Swaps in a minibinder against a Bacillota PIN domain

The target, a PIN domain-containing protein from Bacillota: MEYISSDTNVWIDFSVIGRTELPFRLPYTYIMNSDAIDDELLSPVGLCSELLRCGLVSVDLTIEEFDLAEEFGPRYPQLSIYDRIALAIAKVRKIVLLTGDGALRKAAKCESTLRRRQLQRLP

The starting design, a 72-residue minibinder: QEEFDEPEFDEDDEGVVLLSRARSANGDSEYLVMMVRQRDPENPDAIRTTRLIVKLDKNLTVIDVTIETEVQ

In silico complex, binder last:
């Protein structure tokens, strides 16, 4: 089973076209932090319930993910707290990040490059 | 025949999925594209790209859905 860490705007885009089920036709499991789901998928009414019914997985942050999301604040001041959380989940769990946001995409590229440089420094 | 500009990806996009909208060349259609690009689990030297391509009319009604998978 392949997991994808997701930002919020993806689901809003599919909600606008009335077809929230379409990403679930792909062989992935999408995860979001529970607070992001509760805070950002309020509208339209029923969106959260429909996504959970389709297979969206709600997760709590590990301490490592929480600390990394805090570290991302000064590093990427343009990102919302929930964008930083999605990025932290993707990095710690080594899973794909799903986003349509250019700033979040750039931050993810930056973290991927830093990870490769850190591995090269290991003796 | 309608065409749209697919978002550009570079070699550093591994592990990032892009979501984009594009309008057809004649303006009659819009596309919502979700793309997953990752190192192929079955062949670590290859990149697997999976696309969900949603074609929309001007009222945002879905008129076609295509799922494509490509390994490079």
């Amino acid at each position: 089973m392949e997991y994808i860490s997701s930002d919020t705007n993806v689901w809003i885009d599919f909600s606008v076209i009335g077809r929230t089920e379409l990403p679930f036709r792909l062989p992935y499991t999408y995860i979001m932090n529970s607070d992001a789901i509760d805070d950002e998928l309020l509208s339209p009414v029923g969106l959260c319930s429909e996504l959970l019914r389709c297979g969206l997985v709600s997760v709590d942050l590990t301490i490592e993910e929480f600390d990394l999301a805090e570290e991302f604040g000064p590093r990427y001041p343009q990102l919302s707290i929930y964008d930083r959380i999605a990025l932290a989940i993707a990095k710690v769990r080594k899973i794909v990040l799903l986003t349509g946001d250019g700033a979040l995409r750039k931050a993810a590229k930056c973290e991927s490059t830093l990870r490769r440089r850190q591995l090269q420094r290991l003796p | 025949q309608e065409e749209f500009d697919e978002p550009e990806f570079d070699e550093d996009d591994e592990g990032v999925v892009l979501l984009s909208r594009a309008r057809s060349a004649n303006g009659d259609s819009e596309y919502l594209v979700m793309m997953v690009r990752q190192r192929d689990p079955e062949n670590p030297d290859a990149i697997r790209t999976t696309r969900l391509i949603v074609k929309l009319d001007k009222n945002l009604t879905v008129i076609d859905v295509t799922i494509e998978t490509e390994v490079q």

The site is a largely hydrophobic surface formed by the target's helical residues F14, I17, L22 and P23, together with L26, Y28, I4 and L98. The binder lays a four-stranded sheet across it, and its first strand makes backbone hydrogen bonds with target L97 and T99. An acidic binder loop ahead of that strand reaches the target's basic R105, K109 and R116. All structures and binding outcomes here come from computed models, not from measurement. Every swap is in the binder and is judged against the working design, the best one so far.

1. Introducing V16Y+V54L is predicted to leave binding intact. On the first strand, V16 only grazes the target, while the tyrosine leans on target K109. On the third, L54 keeps the valine's contact with target L22 and adds F14. The extra contact brings no clear return, so the starting sequence remains the working design.

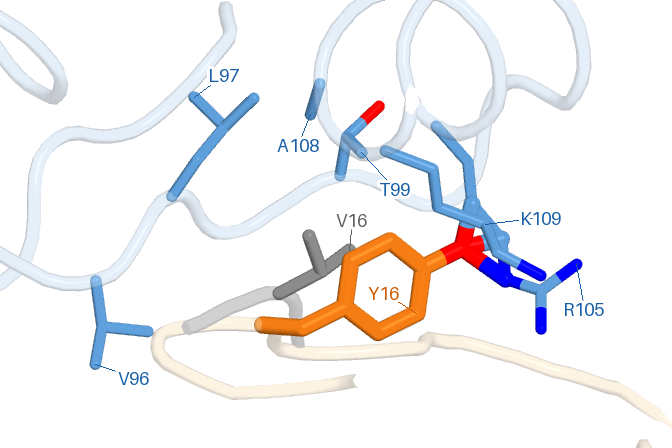
V16Y beside target L97, R105, A108 and K109, with the old side chain gray, the new one orange and the target's residues blue. Dashes in these pictures mark polar contacts in a single prediction; the discussion ignores those that don't recur across predictions.

2. The V16M mutant binds about as tightly as the working design in the model. The flexible methionine settles against target R105, A108 and K109, but binder G15 loses its backbone hydrogen bond to target L97. Gain and loss may cancel, and V16 stays.

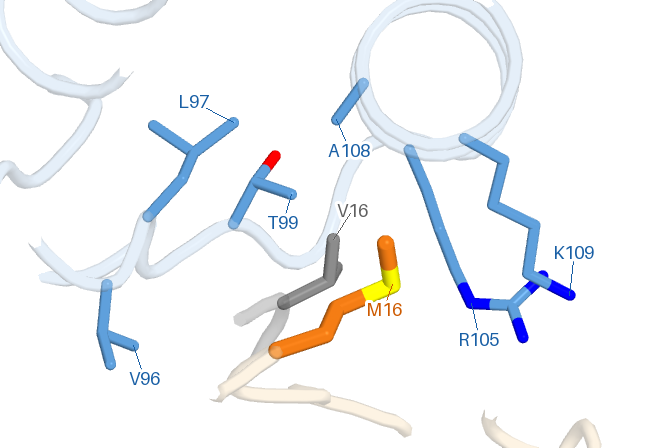
V16M with target L97, R105, A108 and K109.

3. Modeling suggests that with E42D the binder retains its affinity. Neither acid makes steady contact with the target from this loop. Binder D13 loses its salt bridge to target R105, at no evident cost, and the swap is dropped.

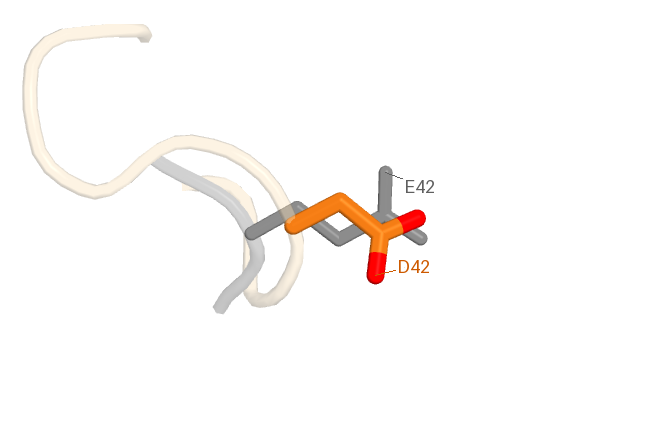
E42D, with no target residue close enough to be drawn.

4. For D10E+G15I, the computed verdict is little change. Both lie in the acidic loop. The longer E10 gives up the aspartate's salt bridge to target K109, and I15 only brushes target L97, where glycine made a backbone hydrogen bond. Binder V17 also loses its backbone bonds to target L97 and T99. The contacts do not explain why these losses are tolerated. Neither swap is kept.

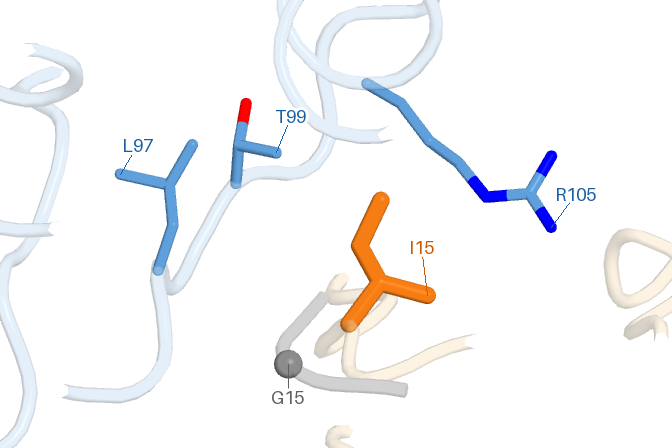
G15I near target L97, T99 and R105, with the old binder laid onto the new pose.

5. The predicted affinity with V17I roughly equals that of the working design. This first-strand valine lies against target V96, L97 and L98. Isoleucine keeps the backbone pairing and trades side-chain contact with L97 for target I4. The added methyl group seems to be accommodated without benefit, so valine stays.

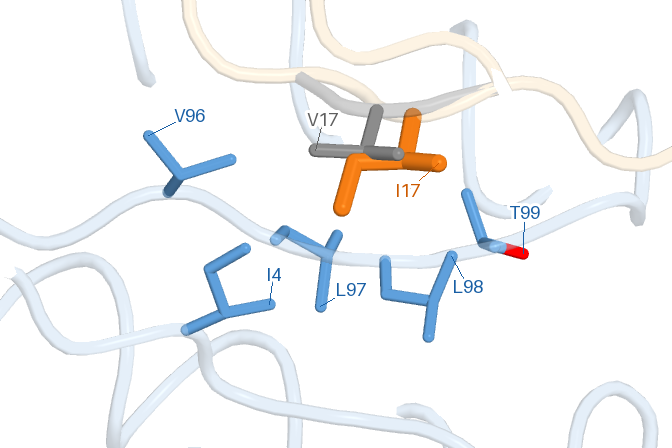
V17I among target I4, V96, L97, L98 and T99.

6. For this binder, R21K+L56Y is predicted to be neutral. On the first strand, lysine forms a salt bridge with target D13, which the arginine hardly reaches. On the third, tyrosine rests on target I17 as leucine does. The acidic loop meanwhile exchanges partners, gaining some salt bridges and losing others. The working design is unchanged.

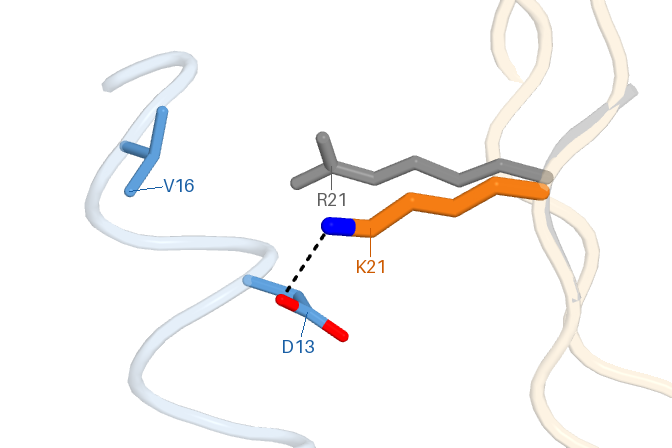
R21K beside target D13 and V16.

7. Introducing I67L should leave binding intact, according to the model. Both isomers lie against target R25 and L26 from the fourth strand, so the branching of the side chain apparently matters little here. I67 is retained.

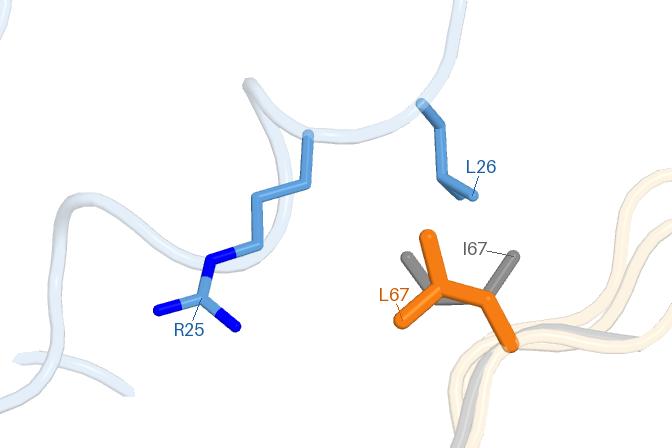
I67L against target R25 and L26.

8. The D13Y+L32Y mutant is expected to bind about as tightly as the working design. In the loop, Y13 replaces salt bridges to target R105 and K109 with packing against A108 and K109. On the second strand, Y32 keeps the leucine's contact with target F14, reaches I17 and hydrogen-bonds to the backbone of target D13. Lost first-strand packing with target L97 and R105 may offset these gains, and the pair is set aside.

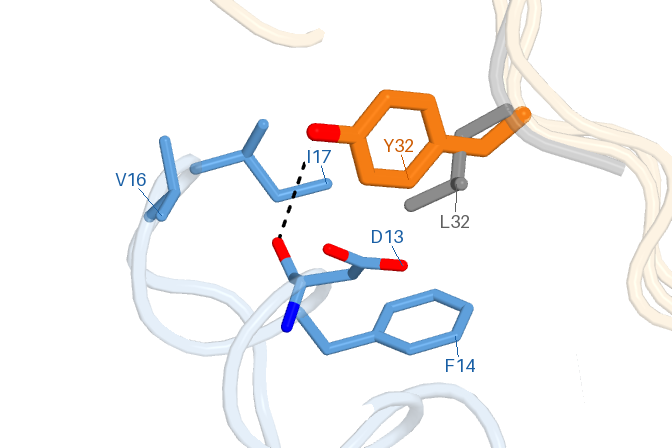
L32Y with target D13, F14, V16 and I17.

9. Modeling suggests that with V17A the binder gains affinity. Alanine gives up the valine's packing with target V96 and L97, but still touches L98 and keeps both backbone hydrogen bonds. Binder T50 also comes to rest against target Y28. Since isoleucine brings nothing here, a plausible reading is that a small side chain lets the sheet seat more comfortably. V17A enters the working design.

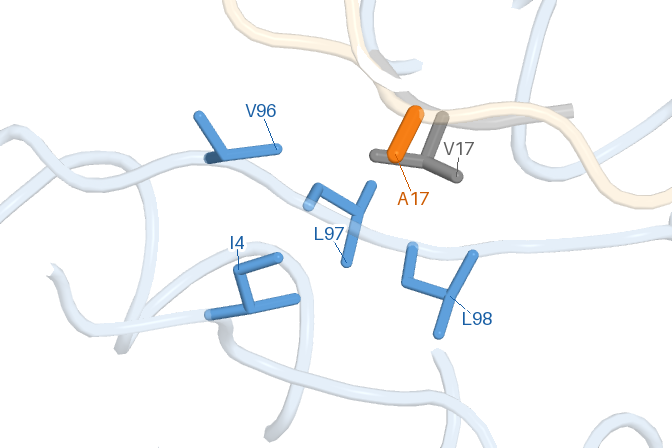
V17A beside target I4, V96, L97 and L98.

10. For L18M+Q38E, the computed verdict is improved binding. M18 lies along target R105, as the leucine does. On the second strand, E38 keeps the glutamine's hydrogen bond to target Y28 but brings a negative charge near target E2, hardly an obvious advantage. The acidic loop rearranges: binder D10 takes over target R116 from binder D12, and binder D13 engages target S112 and R115. Backbone bonds to target L97 are lost. The new loop contacts may account for the gain, but neither swap can be credited alone. Both are carried forward.

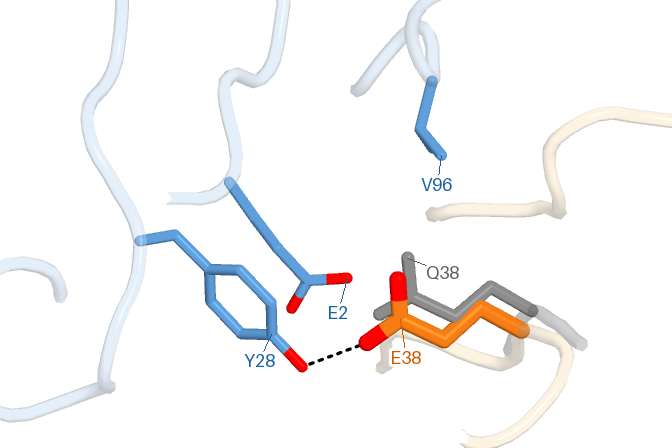
Q38E with target E2, Y28 and V96.

11. The predicted affinity with M34L+V54I matches that of the updated working design. On the second strand, M34 spans target P23, L26, Y30 and L98. Leucine keeps P23 and L98 and trades the others for F14. I54 adds target F14 and I17 to the valine's contact with L22. The hydrophobic packing is redistributed without clear profit, and neither swap is adopted.

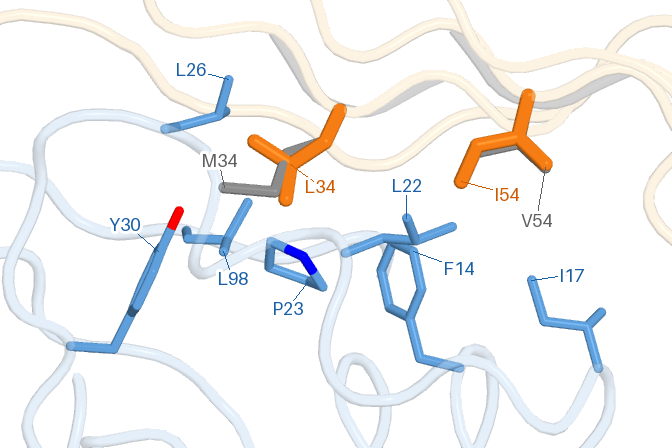
M34L+V54I over target F14, I17, L22, P23, L26, Y30 and L98.

12. For this binder, M18W+L52N is predicted to hinder binding severely. The bulky W18 leaves target R105 and only skims L98 and T99. On the third strand, L52 sits among target F14, L22, P23 and L26. Asparagine keeps only L26 of these and turns to Y28, with which it hydrogen-bonds. The binder shifts, regaining first-strand backbone bonds but losing the loop's links to target S112, R115 and R116. A polar amide in the hydrophobic center is a likely culprit, though the tryptophan may share the blame. Both are rejected.

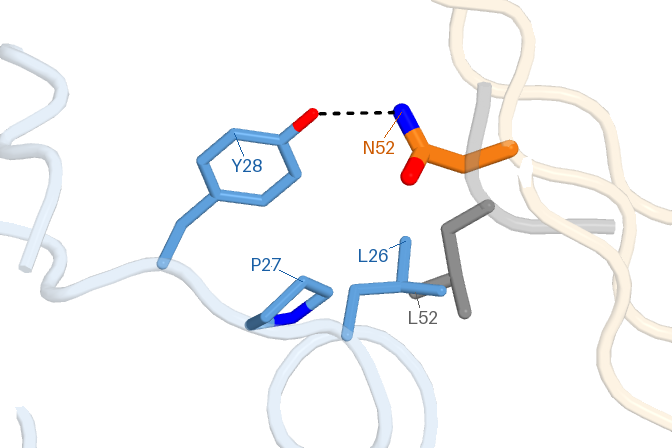
L52N near target L26, P27 and Y28, with the old binder laid onto the new pose.

13. Introducing I63L leaves predicted binding essentially where it is. Neither residue makes lasting contact with the target from this fourth-strand position, which fits the outcome. I63 stays.

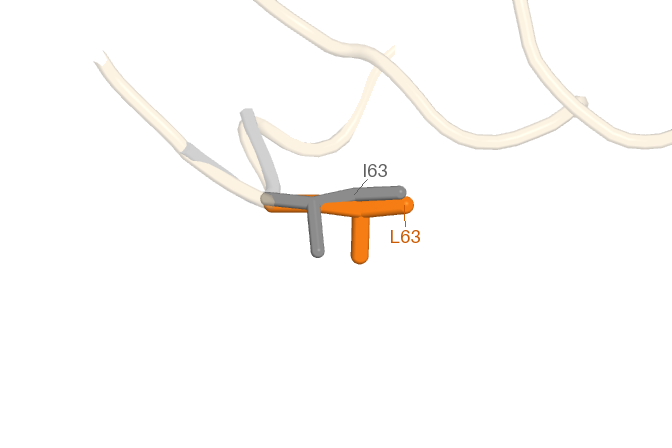
I63L, with no target residue within drawing range.

14. The V54I mutant binds less tightly than the working design in the model. Isoleucine again adds target F14 and I17 to L22, but binder D10 and D13 lose their links to target R116, S112 and R115, while binder D12 picks up R116. The same swap is neutral alongside M34L, so its cost seems to depend on its neighbors. Perhaps the extra bulk nudges the sheet when M34 is present. V54 is retained.

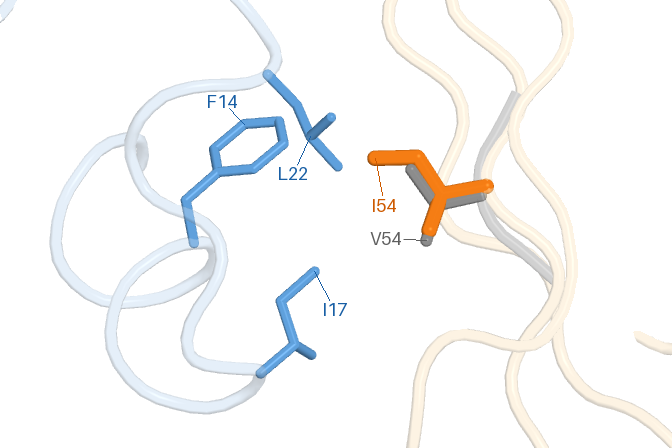
V54I against target F14, I17 and L22.

15. Modeling suggests that with E30D+M34L the binder holds its affinity. Position 30, on the second strand, has no steady target partner as either acid. L34 again exchanges target L26 and Y30 for F14, and binder D12 gains a salt bridge to target R116. The working design stands.

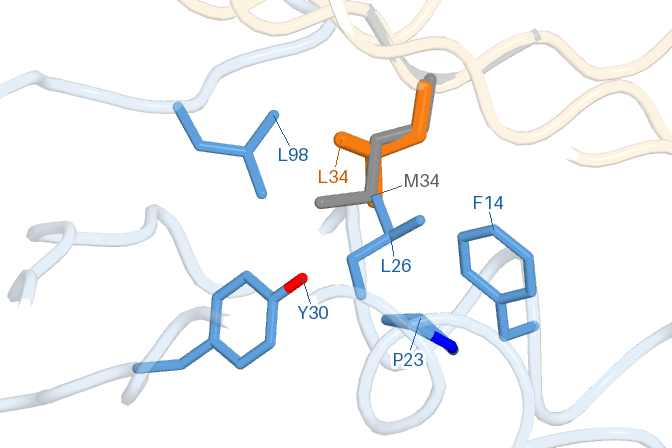
M34L with target F14, P23, L26, Y30 and L98.

16. For M34L+L60N, the computed verdict is no real change. L34 makes the same exchange as before. Loop position 60 is only at the fringe of target V16 and I17 as leucine or asparagine, which probably explains why a polar residue is tolerated. Neither swap is kept.

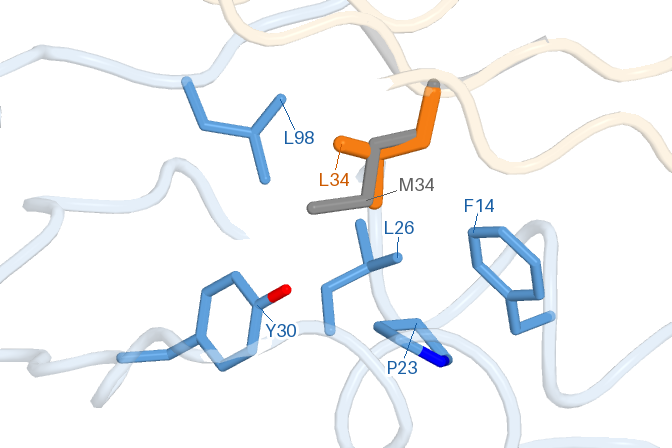
M34L amid target F14, P23, L26, Y30 and L98.

The best design overall is mutant 10, which carries V17A+L18M+Q38E. It is predicted to bind far better than the start, with a confidently modeled interface.

Its sequence: QEEFDEPEFDEDDEGVAMLSRARSANGDSEYLVMMVRERDPENPDAIRTTRLIVKLDKNLTVIDVTIETEVQ

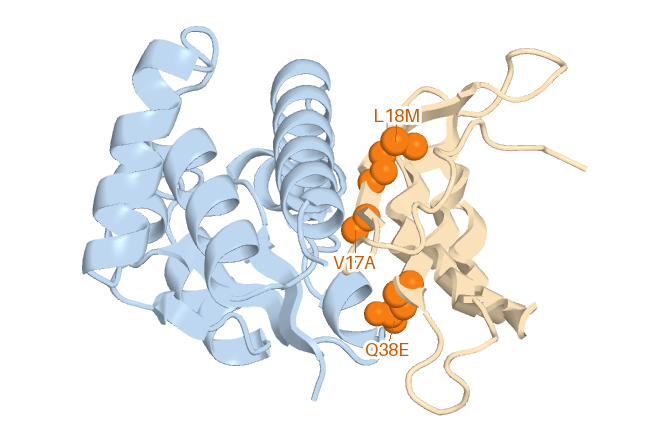
The whole final complex, with the target pale blue, the binder pale orange and the side chains that differ from the start as orange spheres.

The predictions favor a sheet that covers the target's hydrophobic surface with medium-sized nonpolar side chains. Binder L52 sits at the center, among target F14, L22, P23 and L26, with L19, L32, M34, V36, V54, L56, V65 and I67 around it. Binder L19 also holds the backbone pairing with target T99. Position 17 does best small, as alanine against target L98, and methionine suits position 18 beside target R105, at least together with E38.

At the rim, the favored design offers hydrogen bonds from binder E38 and T50 to target Y28, and salt bridges from binder R48 to target E2 and binder R21 to target D13. Its loop acids, D10, D13 and E14, meet target R115 and R116, although individual pairings in this loop change readily. The models argue against combining a bulky residue at 18 with a polar one at 52, and against isoleucine at 54 while M34 is in place. Larger side chains at the edges often add contacts without adding predicted affinity.